The target is a CBS domain protein from Archangiaceae.

Target sequence: MLTPERTDMKTIRDVMTRDVEGIDAHAPLVRAAEAMRRLGVRELPVCDGGRVVGLVTDRDLVVRGVAMGHDPRTSRLSSVMTEDVEWLRPDTRLDEAAKRLRNGAARHLVVDEEGTLLGSVSWKELEAGRDEHGNASGFLPAMLPIK

Starting minibinder sequence: MSEEERFVELAEEELEEEGGEGSETERILRRLLRAYRRAKEAGDEELAEAVYTFVEMAWRMMKEERRRRR

The two are predicted to dock like this:
């Protein structure tokens, strides 16, 4: 007999962080950088027409964008984002999601059938099912640099 | 002097003290610092502010890389 406390009935919807903000694929690089600072995150879902089309990280903006000579005021996120991103569905069971995402540290986007952004989940949130959801996102210190 | 300018000065001083070739992130940061200075010299404050945001990002990336190497 399987135990009554098995998590096989829990799904991504039960543990995902819903407080996630996407950004328009046509927005300039600088807007993504500013949003990352404001939100305290190191990556953003990139959306076009209400659908998630990719993911952009602070490293993408620096390495693929400005370091390559792109003008941060005019170059678009679509030119630097990662398009090959594995999405999760909200009704995916936690045990199945765990098999797909093993040992990943990155957050994963949760989308519906239409590709609409519903939330995100990290491996830590997935594994623990803990009441700490939302606390492990990337952050930017609001302070001056330290030597 | 503004907080941005103080940060840029500190970053430039730290990179100068390191010498040598440095990591890829350090090279990128040097390029961004030069771009910031050019924008300020040209009086293009909007560009300078946009570049500064990326200077901060590259700085954080560099510091994280150095911490990991310990």

All structures and changes in binding described here are computed from predicted interfaces rather than measured.

## Design 1

The starting binder is the first incumbent, the best design so far. This design changes its glutamate 3 to aspartate and glutamate 64 to asparagine. Glu3, in the first helix, has no lasting target contact, while Glu64, in the third, forms a salt bridge with the target's Arg42.

Predicted affinity is essentially unchanged, and the incumbent stays. Asp3 makes no contact, and the neutral Asn64 only grazes Arg42, which suggests that this salt bridge is dispensable.

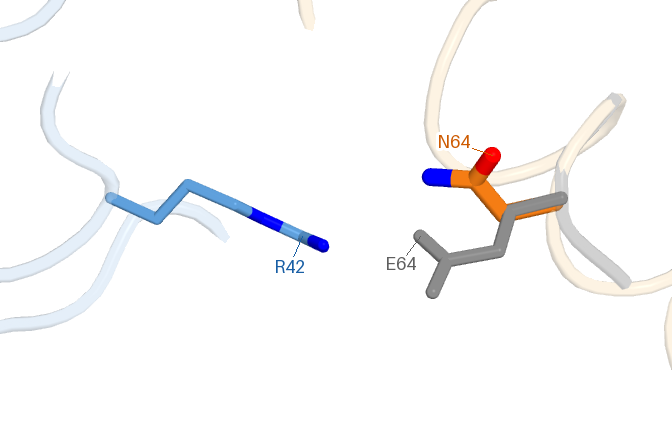
Glutamate 64 to asparagine beside the target's Arg42, with the old side chain in gray, the new one in orange and target residues in blue. Only one of the repeated predictions is pictured each time, with dashes for its possible hydrogen bonds; the text goes by what most predictions agree on, which may be fewer bonds.

## Design 2

Arginine 31 becomes tryptophan, and glutamate 46 becomes aspartate. From the second helix, Arg31 hydrogen-bonds to the backbone of the target's Ala67. Glu46, in the third, brushes the target's Arg73.

The design performs about as well in silico and is not kept. Trp31 lies against the target's Val66, and Asp46 still only brushes Arg73. Extra packing appears elsewhere, including binder Ile28 against target Val62, but brings no evident benefit.

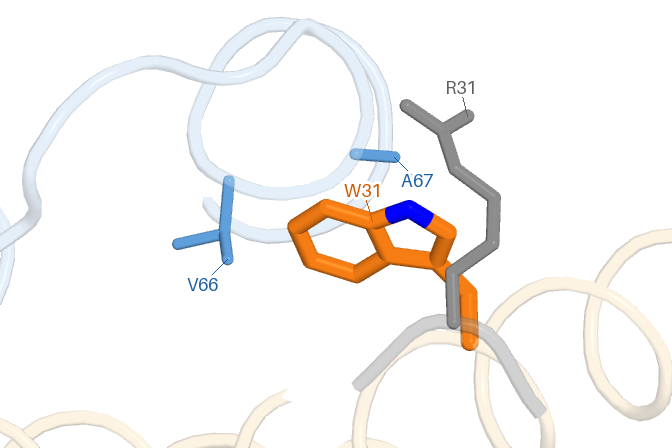
Arginine 31 to tryptophan, with the target's Val66 and Ala67.

## Design 3

Two third-helix residues change: phenylalanine 54 to valine and arginine 60 to asparagine. Phe54 sits in a hydrophobic patch formed by the target's Leu29, Val30, Ala33, Leu61, Val66 and Pro72. Arg60 has no stable partner on the target.

A large predicted loss follows, and the incumbent stands. The binder can no longer be placed reliably, so its new contacts are unknown. Valine is probably too small to fill the ring's space, although the two mutations are not tested separately.

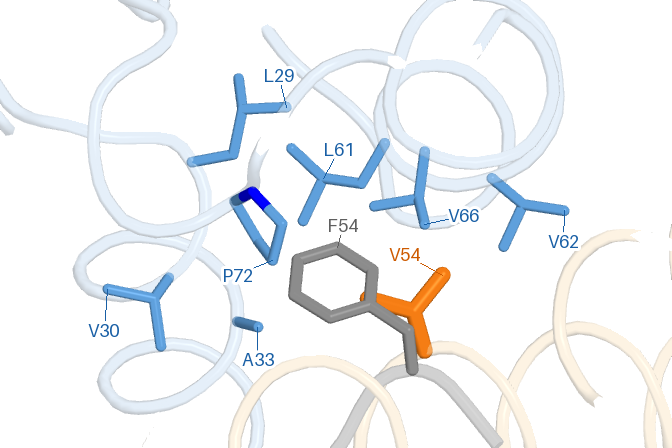
Phenylalanine 54 to valine among the target's Leu29, Val30, Ala33, Leu61, Val62, Val66 and Pro72.

## Design 4

This design takes glutamate 14 to glycine and glutamate 64 to aspartate. Glu14, in the first helix, does not engage the target, whereas Glu64 pairs with the target's Arg42.

Predicted binding holds level, leaving the incumbent in place. Gly14 makes no contact, and the shorter Asp64 still forms the salt bridge. Together with design 1, this suggests that position 64 tolerates changes in both length and charge.

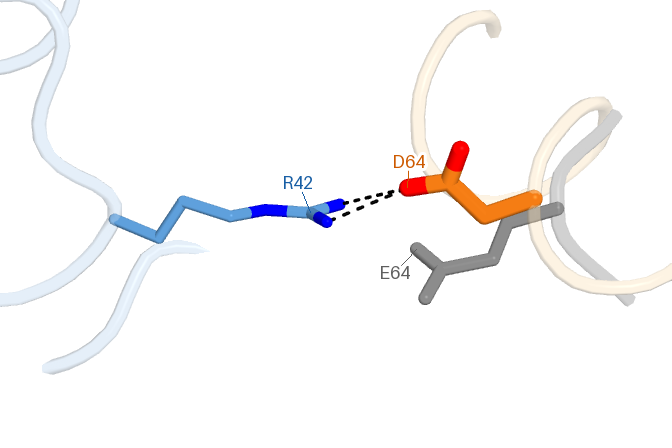
Glutamate 64 to aspartate, next to the target's Arg42.

## Design 5

In the third helix, glutamate 49 changes to aspartate and phenylalanine 54 to leucine. Glu49 has no consistent target contact, and Phe54 occupies the hydrophobic patch around the target's Val30 and Val66.

The design is predicted to bind far more weakly and is discarded. No dependable binding arrangement emerges. The acid swap is conservative, so suspicion falls on Leu54, which is hydrophobic but lacks the breadth of an aromatic ring.

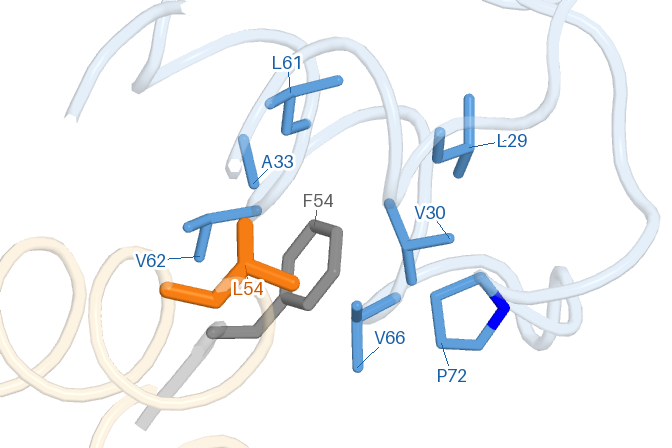
Leucine replacing phenylalanine 54, with the target's Leu29, Val30, Ala33, Leu61, Val62, Val66 and Pro72.

## Design 6

The mutations are glutamate 3 to tryptophan and arginine 60 to tyrosine. Neither original residue keeps in contact with the target.

There is no appreciable predicted change, and the incumbent remains. Neither new ring finds a lasting partner. That Arg60 can be replaced here also strengthens the case against Val54 in design 3.

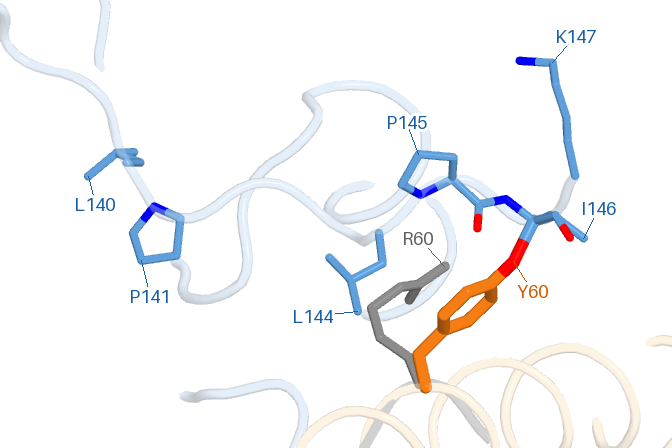
Arginine 60 to tyrosine, with the target's Leu140, Pro141 and Leu144 through Lys147.

## Design 7

Phenylalanine 7 becomes glutamate, and phenylalanine 54 becomes leucine. Phe7, in the first helix, has no regular target contact, while Phe54 rests in the target's hydrophobic patch.

This design badly underperforms in silico and is dropped. Its position on the target is uncertain. Glu7 could disturb the binder's own fold, but Leu54 has now accompanied a large predicted loss with different partners, making it the likelier cause.

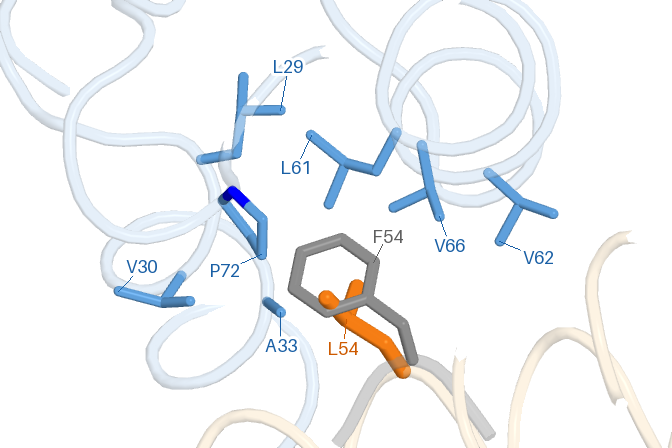
Phenylalanine 54 to leucine, surrounded by the target's Leu29, Val30, Ala33, Leu61, Val62, Val66 and Pro72.

## Design 8

Here glycine 22 changes to asparagine and leucine 47 to threonine. Gly22 lies in a loop without target contacts. Leu47, early in the third helix, leans against the target's Arg73.

The design is predicted to bind more tightly and becomes the incumbent, carrying both mutations forward. Asn22 makes no contact, but Thr47 hydrogen-bonds to Arg73. The salt bridge to that arginine passes from the binder's Asp44 to Glu46, while binder Ala50 gains packing on Arg73 and Ile28 on the target's Val62. A small polar side chain plausibly suits this charged loop residue better than leucine, though Asn22 may contribute indirectly.

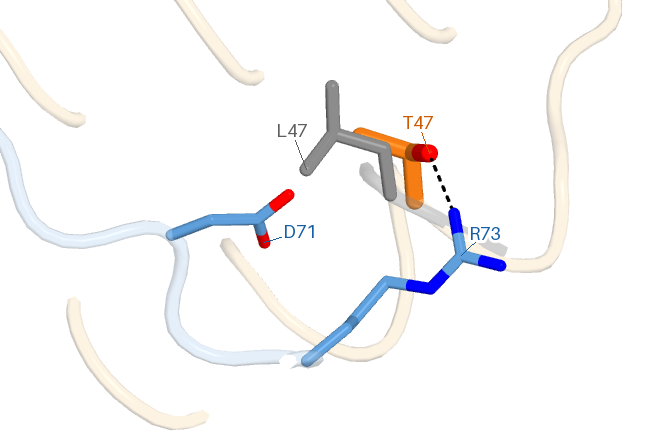
Leucine 47 to threonine, near the target's Asp71 and Arg73.

## Design 9

Threonine 25 goes to tryptophan and methionine 57 to isoleucine. Thr25, in the second helix, just reaches the target's Arg59. Met57, in the third, lies across the target's Ala33, Asp58, Leu61 and Val62.

Predicted affinity is lower, so neither mutation is kept. Trp25 packs against Arg59, Val62 and Val63, but Ile57 retains only Asp58 and Val62. The binder's Met61 also loses Val62, and its Glu65 loses a salt bridge with Arg59. Isoleucine may lack the necessary reach, or tryptophan may crowd its neighbors.

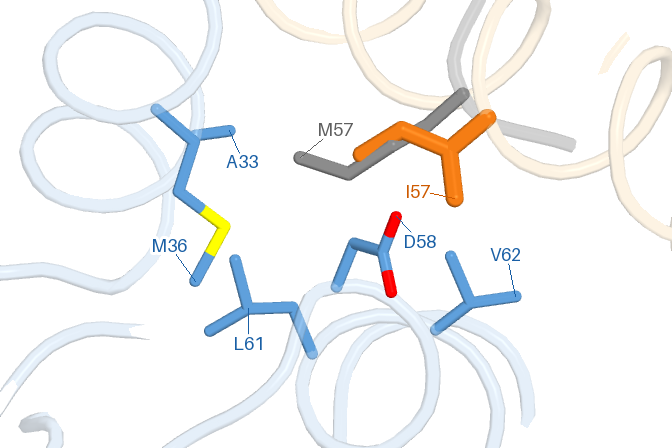
Methionine 57 to isoleucine, with the target's Ala33, Met36, Asp58, Leu61 and Val62.

## Design 10

This design changes methionine 61 to phenylalanine and glutamate 64 to methionine. The binder's Met61, in the third helix, nestles against the target's Arg59 and Val62, and Glu64 pairs with Arg42.

It is predicted to bind much worse and is set aside. No trustworthy placement is found. Since position 64 has tolerated other substitutions, a rigid ring fitting poorly at 61 is the more likely explanation, although Met64 cannot be cleared.

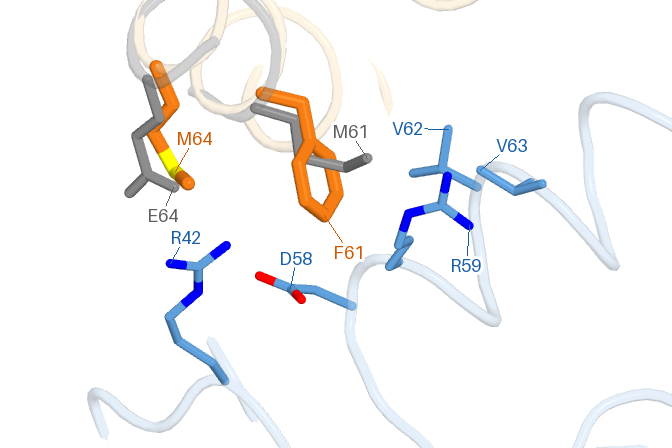
Methionine 61 to phenylalanine and glutamate 64 to methionine, with the target's Arg42, Asp58, Arg59, Val62 and Val63.

## Design 11

Near the end of the third helix, glutamate 65 becomes arginine and arginine 67 becomes histidine. Glu65 forms a salt bridge with the target's Arg59, while Arg67 has no persistent contact.

The result is a predicted loss, and the incumbent holds. His67 makes no contact, but Arg65 puts a positive charge close to Arg59. Replacing attraction with repulsion probably accounts for the decline.

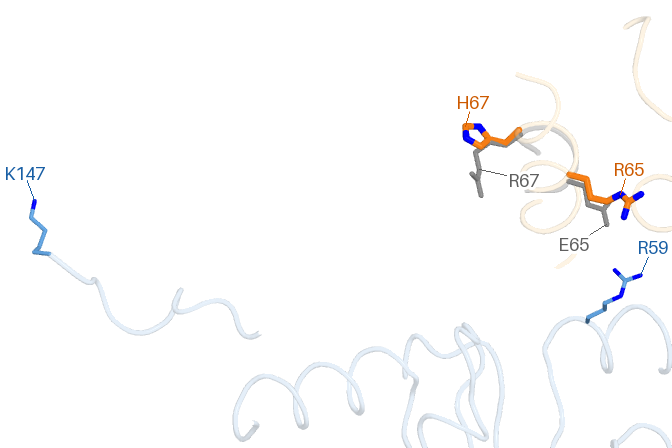
Glutamate 65 to arginine and arginine 67 to histidine, with the target's Arg59 and Lys147.

## Design 12

Phenylalanine 54 changes to asparagine and glutamate 56 to aspartate. Phe54 fills the target's hydrophobic patch, and nearby Glu56 forms a salt bridge with the target's Arg37.

Predicted affinity is far lower, and the design is rejected. The model gives no reliable arrangement for the complex. A small polar amide seems ill suited to the nonpolar patch, and any separate cost of shortening Glu56 remains unknown.

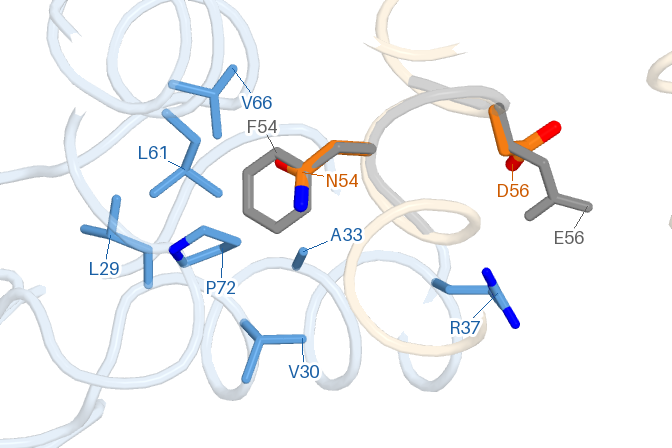
Phenylalanine 54 to asparagine and glutamate 56 to aspartate, overlaid on the incumbent's pose, with the target's Leu29, Val30, Ala33, Arg37, Leu61, Val66 and Pro72.

## Design 13

The mutations are glutamate 24 to isoleucine and methionine 61 to asparagine. Glu24, in the second helix, lightly touches the target's Arg59 and Val63. Met61 packs against Arg59 and Val62.

The design falls far behind in silico and is not retained. Ile24 has no lasting contact, and Asn61 keeps Arg59 but loses Val62. Other pairings disappear too: binder Glu46 with Arg73, Ala50 with Val30 and Met57 with Val62. Considered with design 10, this suggests that position 61 needs a side chain that is both flexible and nonpolar.

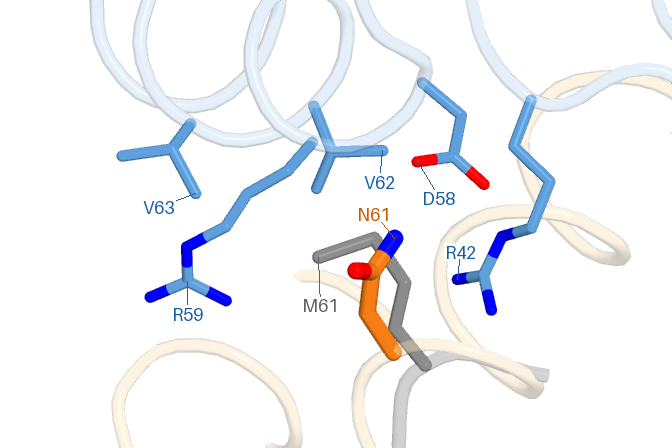
Methionine 61 to asparagine, with the target's Arg42, Asp58, Arg59, Val62 and Val63.

## Design 14

Arginine 31 becomes lysine, and arginine 68 becomes glutamate. Arg31 donates a hydrogen bond to the backbone of the target's Ala67, while Arg68, near the binder's end, has no regular partner.

Predicted binding is about the same, so the incumbent continues. Neither new residue holds a target contact. As in design 2, the backbone hydrogen bond appears expendable.

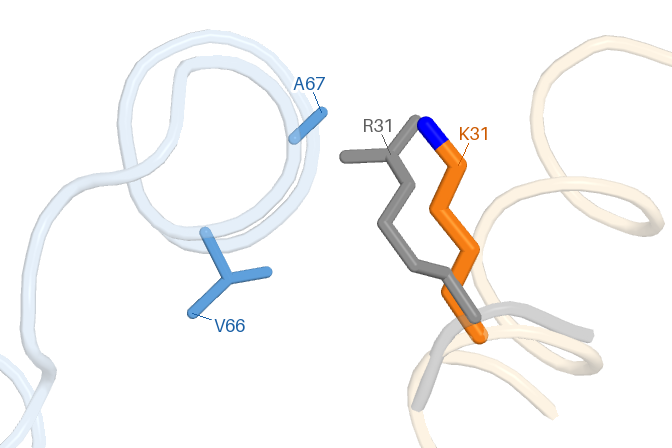
Arginine 31 to lysine, beside the target's Val66 and Ala67.

## Design 15

This design takes glutamate 24 to aspartate and arginine 67 to tyrosine. Glu24 skims the target's Arg59 and Val63, and Arg67 makes no sustained contact.

It ties with the incumbent in silico and is not adopted. Neither replacement engages the target. Tolerance at these positions points further toward Asn61 in design 13 and Arg65 in design 11 as the causes of those predicted losses.

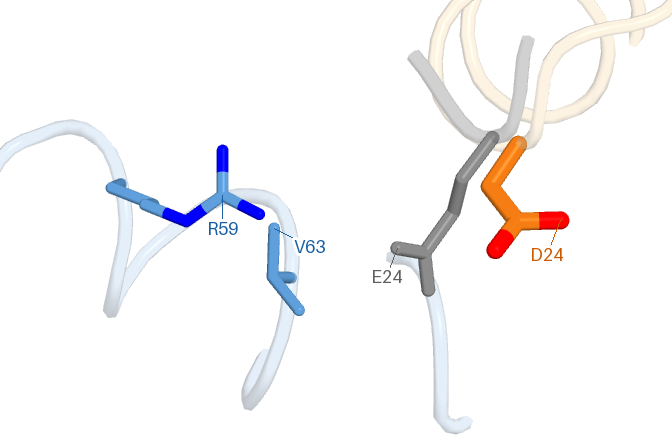
Glutamate 24 to aspartate, with the target's Arg59 and Val63.

## Design 16

Threonine 25 changes to leucine and threonine 53 to isoleucine. Thr25 grazes the target's Arg59. In the incumbent, Thr53 of the third helix rests on the target's Ala33 and hydrogen-bonds to Arg37.

Predicted affinity is higher, and both mutations pass into the new incumbent. Leu25 only brushes Arg59 and Val62, while Ile53 gives up the hydrogen bond and packs against Ala33 and Glu34. Added nonpolar contact may explain the gain, though neither mutation is isolated. The binder's Glu65 loses its bridge to Arg59, suggesting that repulsion mattered more than the missing bridge in design 11.

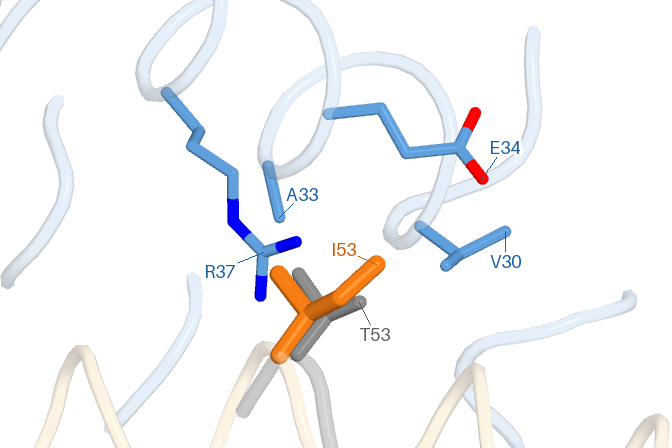
Threonine 53 to isoleucine, with the target's Val30, Ala33, Glu34 and Arg37.

## Design 17

In the third helix, alanine 50 becomes leucine and methionine 57 becomes phenylalanine. Ala50 touches the target's Val30 and Arg73, and Met57 spans its Ala33, Asp58, Leu61 and Val62.

The design outperforms the incumbent in silico and replaces it, with both mutations retained. Leu50 extends to Pro72 as well. Phe57 leaves Leu61 but adds Met36 and Arg37, and the binder's Arg60 now lies against the target's Arg42. Binder Leu32 loses Val66, Phe54 loses Leu29, and Glu46 loses its bridge to Arg73. The larger side chains probably fill the interface well enough to outweigh these losses, but their individual shares are unknown.

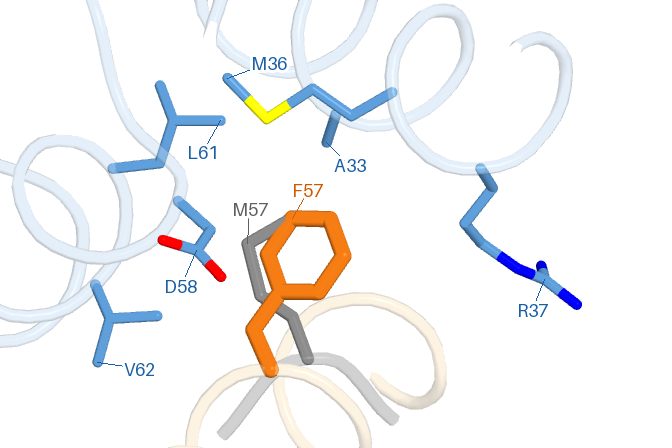
Methionine 57 to phenylalanine among the target's Ala33, Met36, Arg37, Asp58, Leu61 and Val62.

## Design 18

Glutamate 18 goes to alanine and arginine 31 to lysine. Glu18 sits in a loop with no stable target contact, and Arg31 hydrogen-bonds to the backbone of the target's Ala67.

Predicted affinity scarcely moves, and the incumbent is unchanged. Neither replacement maintains a contact, so losing the Ala67 hydrogen bond again seems to cost little.

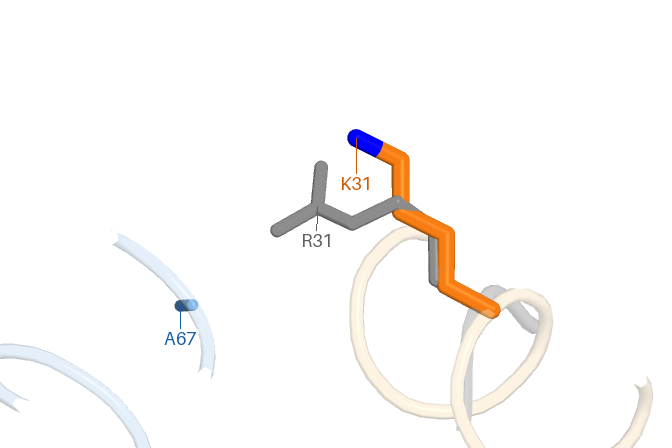
Arginine 31 to lysine, near the target's Ala67.

## The resulting binder

Design 17 is the best overall. It carries Asn22, Leu25, Thr47, Leu50, Ile53 and Phe57, has a confidently modelled interface, and is predicted to bind far more tightly than the starting binder.

Final sequence: MSEEERFVELAEEELEEEGGENSELERILRRLLRAYRRAKEAGDEETAELVYIFVEFAWRMMKEERRRRR

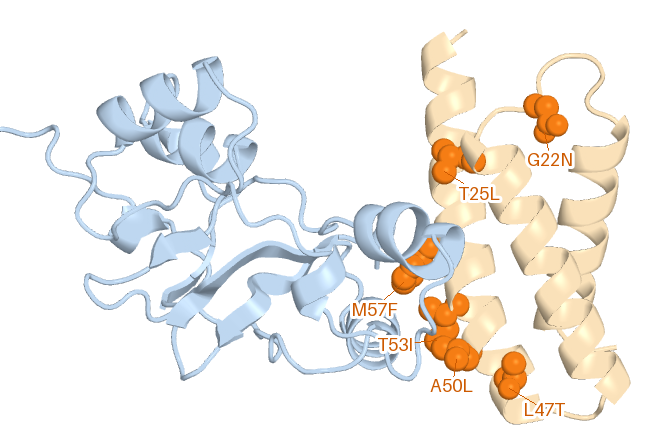
The final complex, with the target in pale blue, the binder in pale orange and side chains that differ from the start as orange spheres.

## What the target favors

The predictions favor a largely nonpolar face on the binder's third helix, built from positions 50, 53, 54, 57 and 61. Phenylalanine is preferred at 54, against the target's Ala33, Leu61, Val66 and Pro72. Flexible methionine suits 61, against the target's Arg59 and Val62. Leucine at 50, isoleucine at 53 and phenylalanine at 57 extend the packing, although each arrives with a second mutation. From the second helix, Ile28 adds contact with the target's Val62 and Ala67.

Around this core, the predictions favor polar partners for the target's arginines: a small hydrogen-bonding residue at 47 for Arg73, with Glu56 retained opposite Arg37. The salt bridges from 64 and 65 and the hydrogen bond from 31 appear optional.

The changes to avoid, judging from paired mutations, are a smaller or polar residue at 54, a rigid ring or short amide at 61, tryptophan at 25 combined with isoleucine at 57, and a positive charge at 65 facing the target's Arg59.